Scientist: The target is a PRC-barrel domain protein: MNAVEPVGLVRLDDTDLVLARSEDDVRGVTVTDSGGEEIGKVSSLFVDAEERRVRLVEVASGGLLGLGKEHRLIPVDAIVDVTEEKVVVGRTRDEIAEAPGYDPDLKEAQPPQYYDELYGYYGMSPFWSAGYRSPNYPFR

The starting antibody Fv, with heavy (H:) and light (L:) chains each numbered sequentially, is: VH: QVQLVQSGAEVKKPGASVKVSCKAFGYTFTDSGIHWVRQAPGQGLEWVGWIRAVNGGTNYAQKFQGRVTMTRDTSISTAYMELSRLRSDDTAVYYCARRTSDNPESTIWGQGTMVTVSS VL: DIQMTQSPSSVSASVGDRVTIACRASESISSKLNWYQQRPGKAPQLLIYAASSLASGVPSRFSGSGSGTDFTLTINSLQPEDFATYYCQQLQSSSRTFGGGTKLEIK

In silico complex, binder last:
Amino acid sequence: MNAVEPVGLVRLDDTDLVLARSEDDVRGVTVTDSGGEEIGKVSSLFVDAEERRVRLVEVASGGLLGLGKEHRLIPVDAIVDVTEEKVVVGRTRDEIAEAPGYDPDLKEAQPPQYYDELYGYYGMSPFWSAGYRSPNYPFR
Amino acid sequence: QVQLVQSGAEVKKPGASVKVSCKAFGYTFTDSGIHWVRQAPGQGLEWVGWIRAVNGGTNYAQKFQGRVTMTRDTSISTAYMELSRLRSDDTAVYYCARRTSDNPESTIWGQGTMVTVSS
Amino acid sequence: DIQMTQSPSSVSASVGDRVTIACRASESISSKLNWYQQRPGKAPQLLIYAASSLASGVPSRFSGSGSGTDFTLTINSLQPEDFATYYCQQLQSSSRTFGGGTKLEIK
């Protein structure tokens, strides 16, 4: 396969990596949409292994998105706030439900287009693109 | 009913460490974080840091980075703050607090723990 | 860290007076500001959250206003139990800094 995977992207739970910023570890925290509606909990973090920074948050909905036990990857660029008790996504629950789905039961090989489609859906520059600048808040 | 109960007063010499405990009652401990705030005698409130109870993630005030360690034991609903290399200006009452940004009724403070550092 | 400046540092007032306490942030904190009351020998108690929302059980004589960098706590018709120290706290940054406090004393 000649398609480019995001270089150095790893699932934190599958590694011994220590995050560059310990406050970025939001596993188990409740995720809400822009209107305060709960959409699930953070089940995993996807990390840039070189910089040890969180790039995507995996949300396990438990059926809250109306599609059974669905998972979504959300770029940290779409997260607008992180508090002691929640992660706030700057989109509505319906918008998040329409994003490209993620099946954690499949092997980690996603089609090369998946990440491009995901970032395109959210209107965000991919973190592996030339000239990428991390958001200043809440994930730097 | 909802309550944070802290360990008792401590007297320490300079250079020692102190570990203060904060036990939670009446709510699901892992639903929120625990903040630590101190107050030197006659002085204002100073934020030390917080710990996210669900996963142990921490954030410390820069002044305390490298000297403070916050931990928790979810099986007994207890948070801990350890401060090392104590100095006389670390003499203060140390409070733990449960805070939520959206629900002020669940914001509660422990009774405070006096830590005295003297030679 | 975001610096929080309270003024005045102390104020003397009589029962029935109106008192205003100011808090200024070194950069915008939107409306992410809490006010606390601390009576002598007691832990602080939340009065106002989100700049202007009263915490449960707080009398309506307390009010908060402001956004961005400039915030005000107002106490209308002071009561004897209101003589305490008042602190603001920003919640915009992870470091949660407090203002220096304002001591409200009986005249």

Colleague: Every structure and binding outcome here is a computed prediction, not a measurement.

Scientist: What does H:Ser101→Phe do in CDR-H3?

Colleague: Predicted binding is far weaker. The serine's backbone hydrogen-bonds to target Glu85, whereas the variant has no reliable binding pose. A bulky ring may not suit this loop's shape.

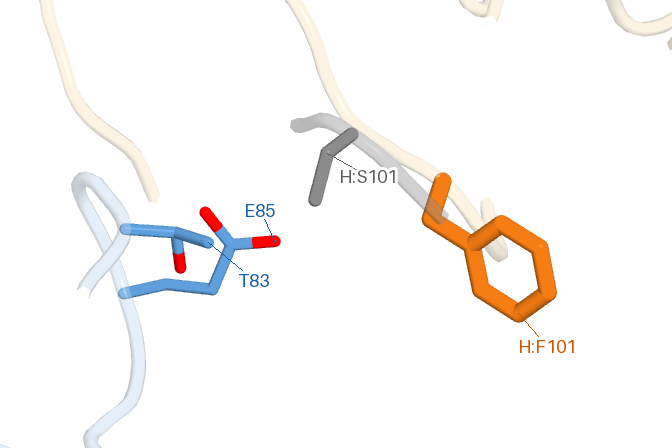
H:Ser101→Phe overlaid on the earlier pose, with the old side chain gray, the new one orange, and target Thr83 and Glu85 blue. Here and below, any dashes link polar atoms that lie close in one sampled model; the text follows the consensus of the predictions, so the two can differ.

Scientist: And H:Arg52→Gly, in CDR-H2?

Colleague: That is a much poorer predicted binder. Arginine hydrogen-bonds to the target backbone at Glu23, Asp25 and Thr83 and rests against Val29. Glycine has no side chain to do this, and the complex cannot be modelled with confidence.

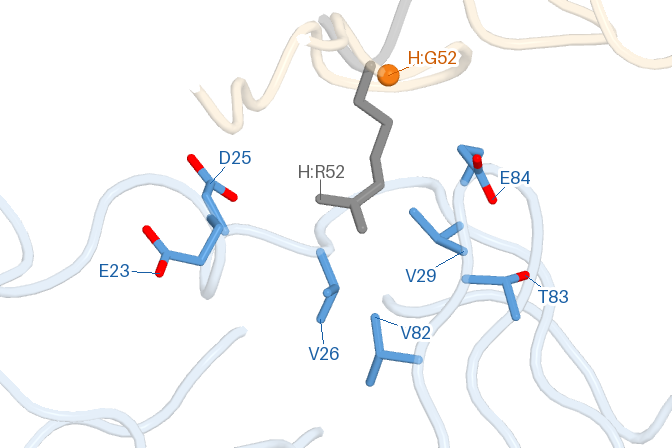
H:Arg52→Gly on the earlier pose, near target Glu23, Asp25, Val29 and Thr83.

Scientist: What about H:Asn55→Phe in the same loop?

Colleague: It is computed to be highly unfavorable. Asparagine hydrogen-bonds to the backbone of target Asp25 and Arg27. Phenylalanine leaves the pose uncertain, perhaps because its ring cannot replace those bonds.

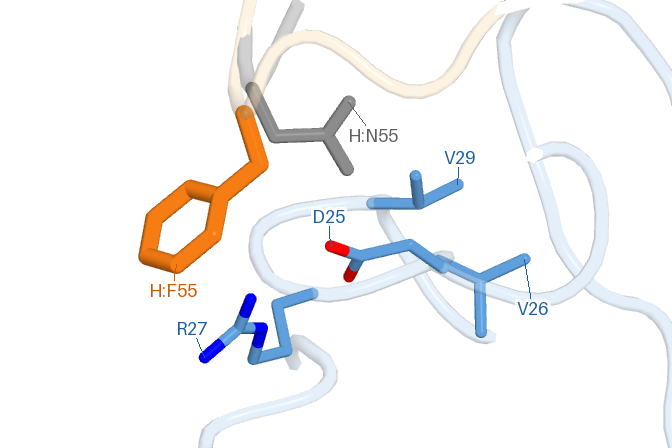
H:Asn55→Phe beside target Asp25 and Arg27.

Scientist: How does H:Arg99→Leu fare in CDR-H3?

Colleague: Predicted binding is far stronger, making this the running best. Arginine only grazes target Glu84 and Glu85, and leucine grazes just Glu84. Elsewhere, H:Arg98 gains a salt bridge to target Glu85, while L:Lys32 and L:Gln92 engage target Tyr137. H:Ser101 loses its bond to target Glu85, and H:Asp102 its salt bridge to target Lys86. Removing a poorly paired charge may let the neighbors settle better.

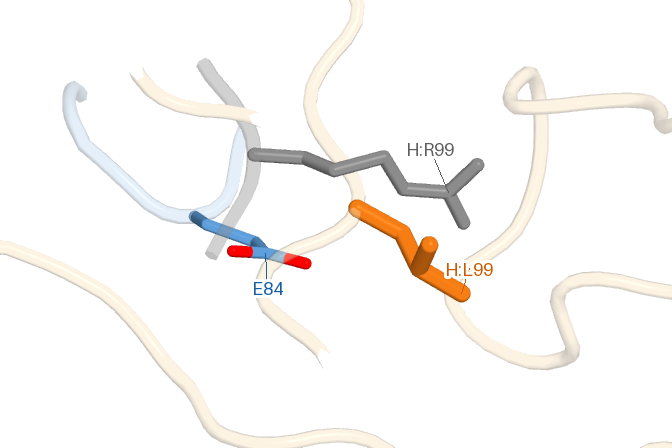
H:Arg99→Leu beside target Glu84.

Scientist: On that background, what about H:Val54→Ala in CDR-H2 with L:Gln92→Tyr in CDR-L3?

Colleague: The pair weakens predicted binding. Alanine keeps valine's contact with target Gly28. Tyrosine trades glutamine's hydrogen bond and packing at target Tyr137 for similar contacts at Arg140. L:Ser94 picks up target Phe139, but L:Lys32 loses its bond to target Tyr137. Neither mutation can be blamed alone.

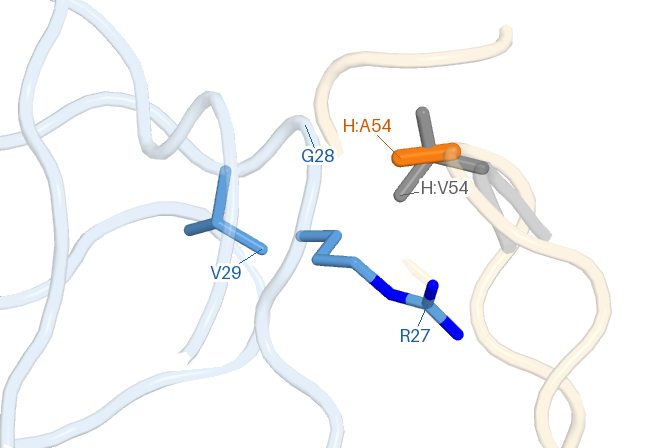
H:Val54→Ala beside target Arg27, Gly28 and Val29.

Scientist: And H:Asp31→Asn in CDR-H1 with H:Gly57→Asp in CDR-H2?

Colleague: Together they are computed to be very unfavorable. Beforehand, H:Asp31 only brushes target Glu84 and Glu85, and H:Gly57 target Ser22. Afterward there is no dependable pose, which such faint contacts don't explain.

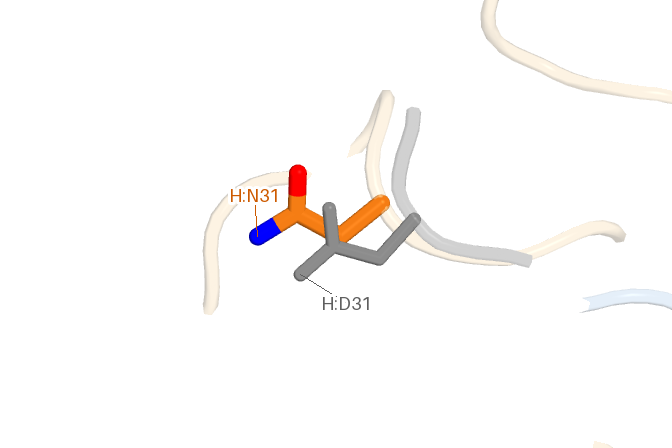
H:Asp31→Asn on the earlier pose, with no target residue close enough to draw.

Scientist: What happens with H:Val54→Ser?

Colleague: Predicted binding is much weaker. Valine sits against target Gly28, while serine merely skims Arg27 and Val29. This spot seems to prefer a nonpolar group to a hydroxyl.

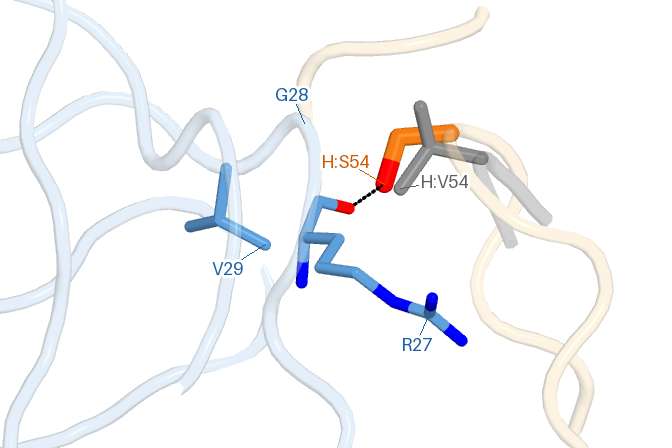
H:Val54→Ser near target Arg27, Gly28 and Val29.

Scientist: And H:Thr100→Ser, in CDR-H3?

Colleague: It is a better predicted binder and becomes the running best. Threonine hardly reaches target Glu85, but serine hydrogen-bonds to it, possibly because losing the methyl lets the hydroxyl turn. H:Ser32 also bonds to that glutamate, H:Thr58 gains a bond to target Ser22, and H:Arg52 settles against target Glu84. The light chain gives up contacts with target Asp81 and Tyr137.

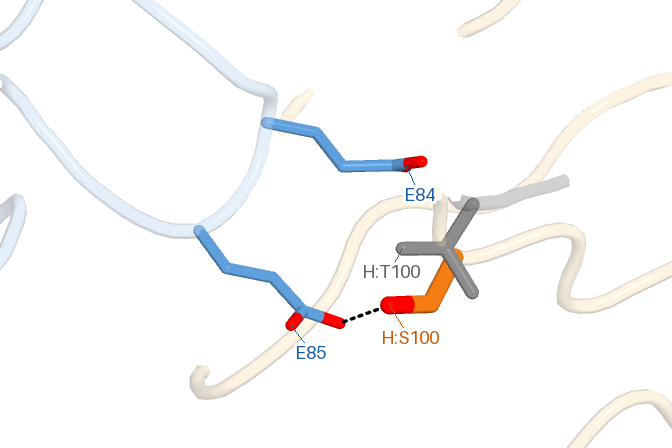
H:Thr100→Ser beside target Glu84 and Glu85.

Scientist: What about H:Gly57→Arg with L:Ser93→Thr in CDR-L3?

Colleague: Predicted binding is weaker. Where glycine brushes target Ser22, arginine forms a salt bridge with target Asp25 but approaches the positive Arg27. H:Arg52 and H:Asn55 each lose a contact with that aspartate, and H:Thr58 loses a bond to target Ser22. L:Ser93 skims target Phe139 and Arg140, whereas threonine makes no lasting contact. The new bridge may cost more than it brings, though the two mutations aren't separated.

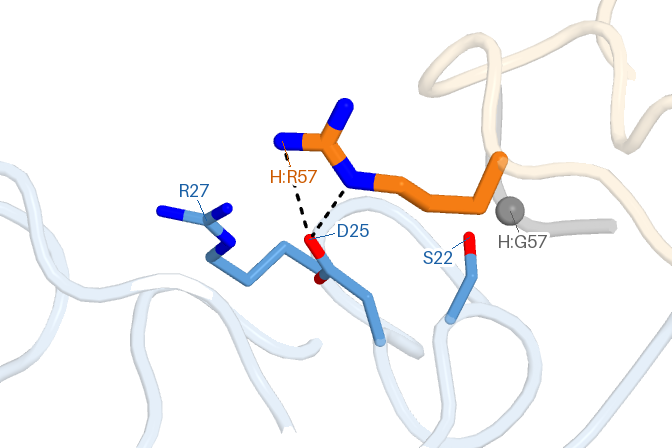
H:Gly57→Arg near target Ser22, Asp25 and Arg27.

Scientist: How does H:Leu99→Lys compare?

Colleague: It gives a far poorer predicted binder. Leucine grazes target Glu84, and lysine only grazes Glu84 and Glu85, forming no salt bridge. H:Ser101 gains contact with target Thr83 as H:Asp102 loses it, and H:Asn103 loses a bond to target Glu85. As with arginine, positive charge seems badly accommodated here despite the nearby acids.

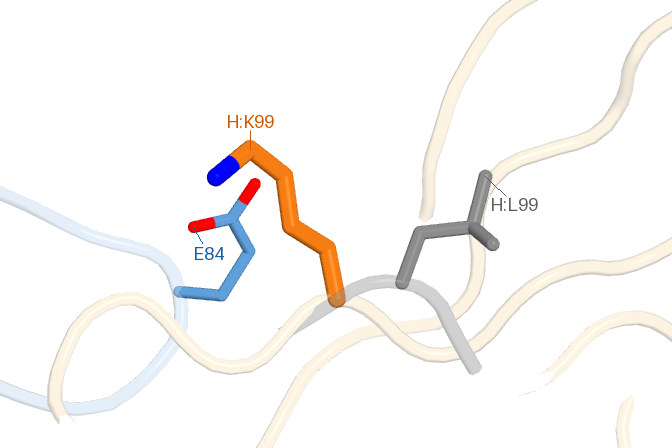
H:Leu99→Lys beside target Glu84.

Scientist: And H:Arg52→His?

Colleague: That is computed to be strongly unfavorable. In the running best, arginine bonds to the backbone of target Asp25, Thr83 and Glu84. Histidine, shorter and mostly neutral, probably cannot span those sites, and no convincing pose emerges.

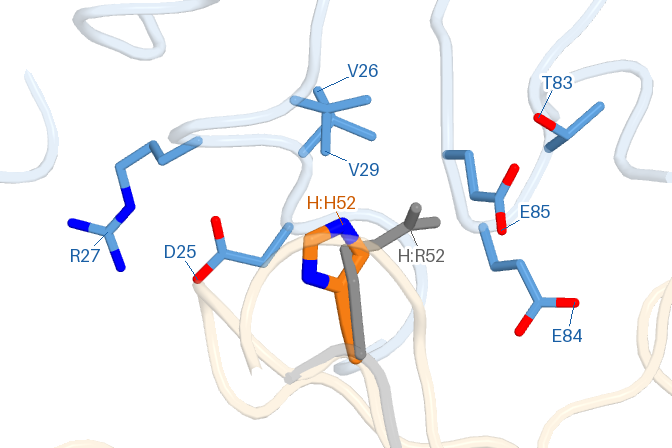
H:Arg52→His on the earlier pose, near target Asp25, Val29, Thr83 and Glu84.

Scientist: What if H:Val54→Ser comes with H:Asp102→Ser in CDR-H3?

Colleague: The variant is a poorer predicted binder. H:Ser54 again loses close packing against target Gly28. H:Ser102 hydrogen-bonds to target Glu85, whose charge repels aspartate, but gives up contacts with target Thr83 and salt bridges to Lys86 and Arg140. CDR-H2 contacts also shift from target Asp25 toward Glu23. Either mutation could contribute.

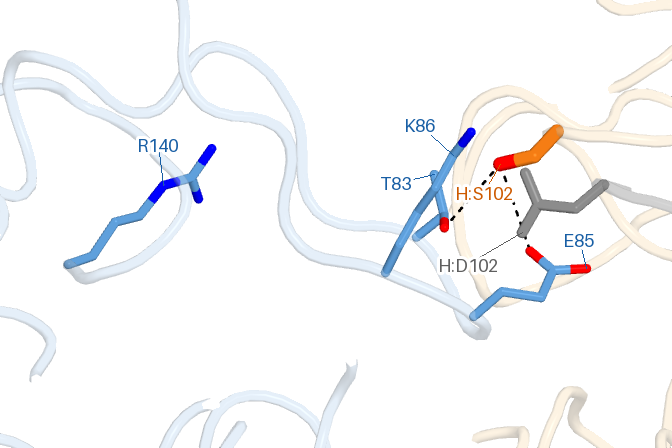
H:Asp102→Ser near target Thr83, Glu85, Lys86 and Arg140.

Scientist: What about H:Gly33→Met in CDR-H1 with L:Gln92→Tyr?

Colleague: Predicted binding is stronger, and both join the running best. Methionine replaces glycine's backbone hydrogen bond to target Glu84 with packing against Glu84 and Phe139. Tyrosine lies against target Arg140, as glutamine does here. H:Trp50 shifts from target Glu84 to Glu23 and Phe139, H:Ser106 replaces H:Ser32 in bonding to target Glu85, and H:Arg52 loses its bond to target Asp25. Covering the phenylalanine may help, but neither mutation earns the credit alone.

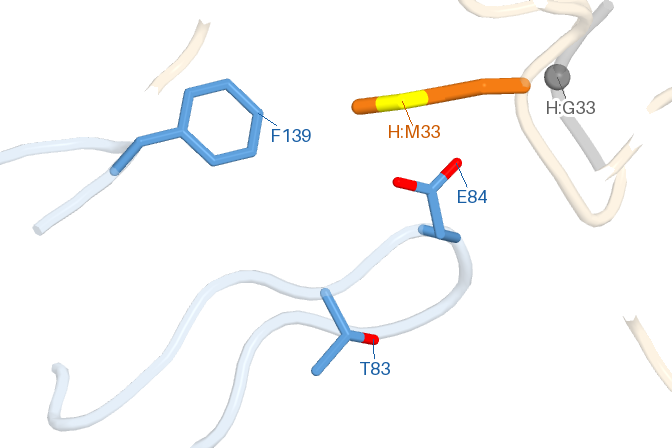
H:Gly33→Met near target Thr83, Glu84 and Phe139.

Scientist: And H:Val54→Ala by itself?

Colleague: Predicted binding is about the same, so the running best keeps valine. Both side chains rest on target Gly28, and H:Asn55 gains a bond to target Asp25. A methyl group appears sufficient here.

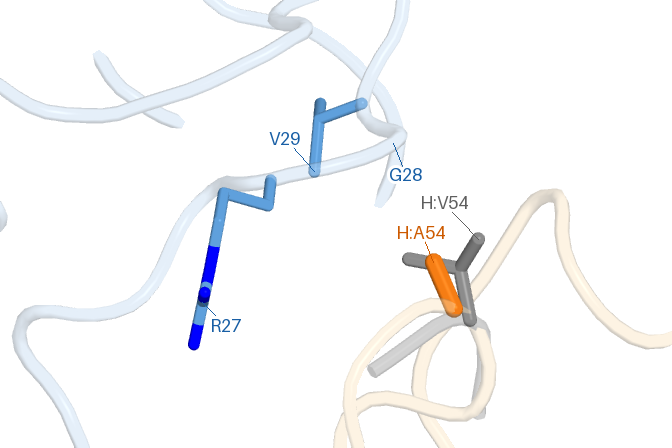
H:Val54→Ala near target Arg27, Gly28 and Val29.

Scientist: What does H:Arg52→Ala do?

Colleague: Predicted binding is far weaker. Arginine now lies against target Val29 and bonds to the backbone of Glu84. Alanine presumably reaches neither, and the pose becomes unreliable.

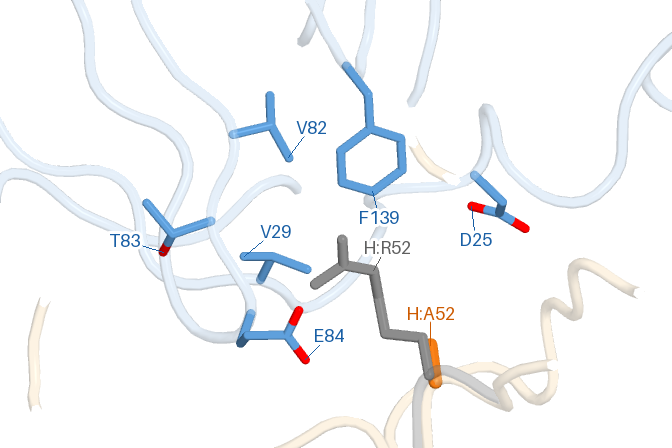
H:Arg52→Ala on the earlier pose, near target Asp25, Val29, Thr83 and Glu84.

Scientist: Which variant ranks highest overall?

Colleague: The one carrying H:Gly33→Met, H:Arg99→Leu, H:Thr100→Ser and L:Gln92→Tyr, a far better predicted binder than the start, with a confidently modelled interface: VH: QVQLVQSGAEVKKPGASVKVSCKAFGYTFTDSMIHWVRQAPGQGLEWVGWIRAVNGGTNYAQKFQGRVTMTRDTSISTAYMELSRLRSDDTAVYYCARLSSDNPESTIWGQGTMVTVSS VL: DIQMTQSPSSVSASVGDRVTIACRASESISSKLNWYQQRPGKAPQLLIYAASSLASGVPSRFSGSGSGTDFTLTINSLQPEDFATYYCQQLYSSSRTFGGGTKLEIK

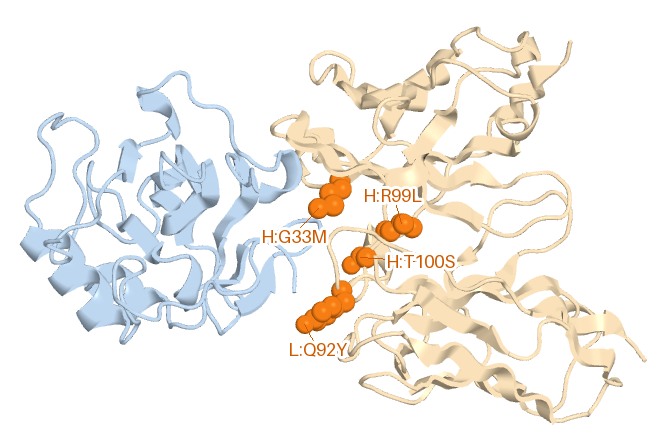
The final complex, with the target pale blue, the binder pale orange and side chains that differ from the start as orange spheres.

Scientist: So what does this target want from a binder?

Colleague: The predictions favor well-placed partners for its acids: H:His35 and L:Arg96 for target Glu84, H:Arg98 and H:Ser106 for target Glu85, and L:Lys32 for target Asp81. Its loop backbone suits hydrogen-bond donors, especially H:Arg52 and H:Asn55. Nonpolar packing comes from valine or alanine at H:54 against target Gly28, and from H:Met33 and H:Trp50 around target Phe139, although the methionine is assessed only alongside L:Tyr92. In CDR-H3, they favor neutral leucine at H:99 and a small hydroxyl side chain at H:100.

They disfavor shortening H:Arg52, phenylalanine at H:55 or H:101, serine at H:54, and positive charge at H:99. Even on this acidic surface, a positive side chain seems useful only where it can reach a partner.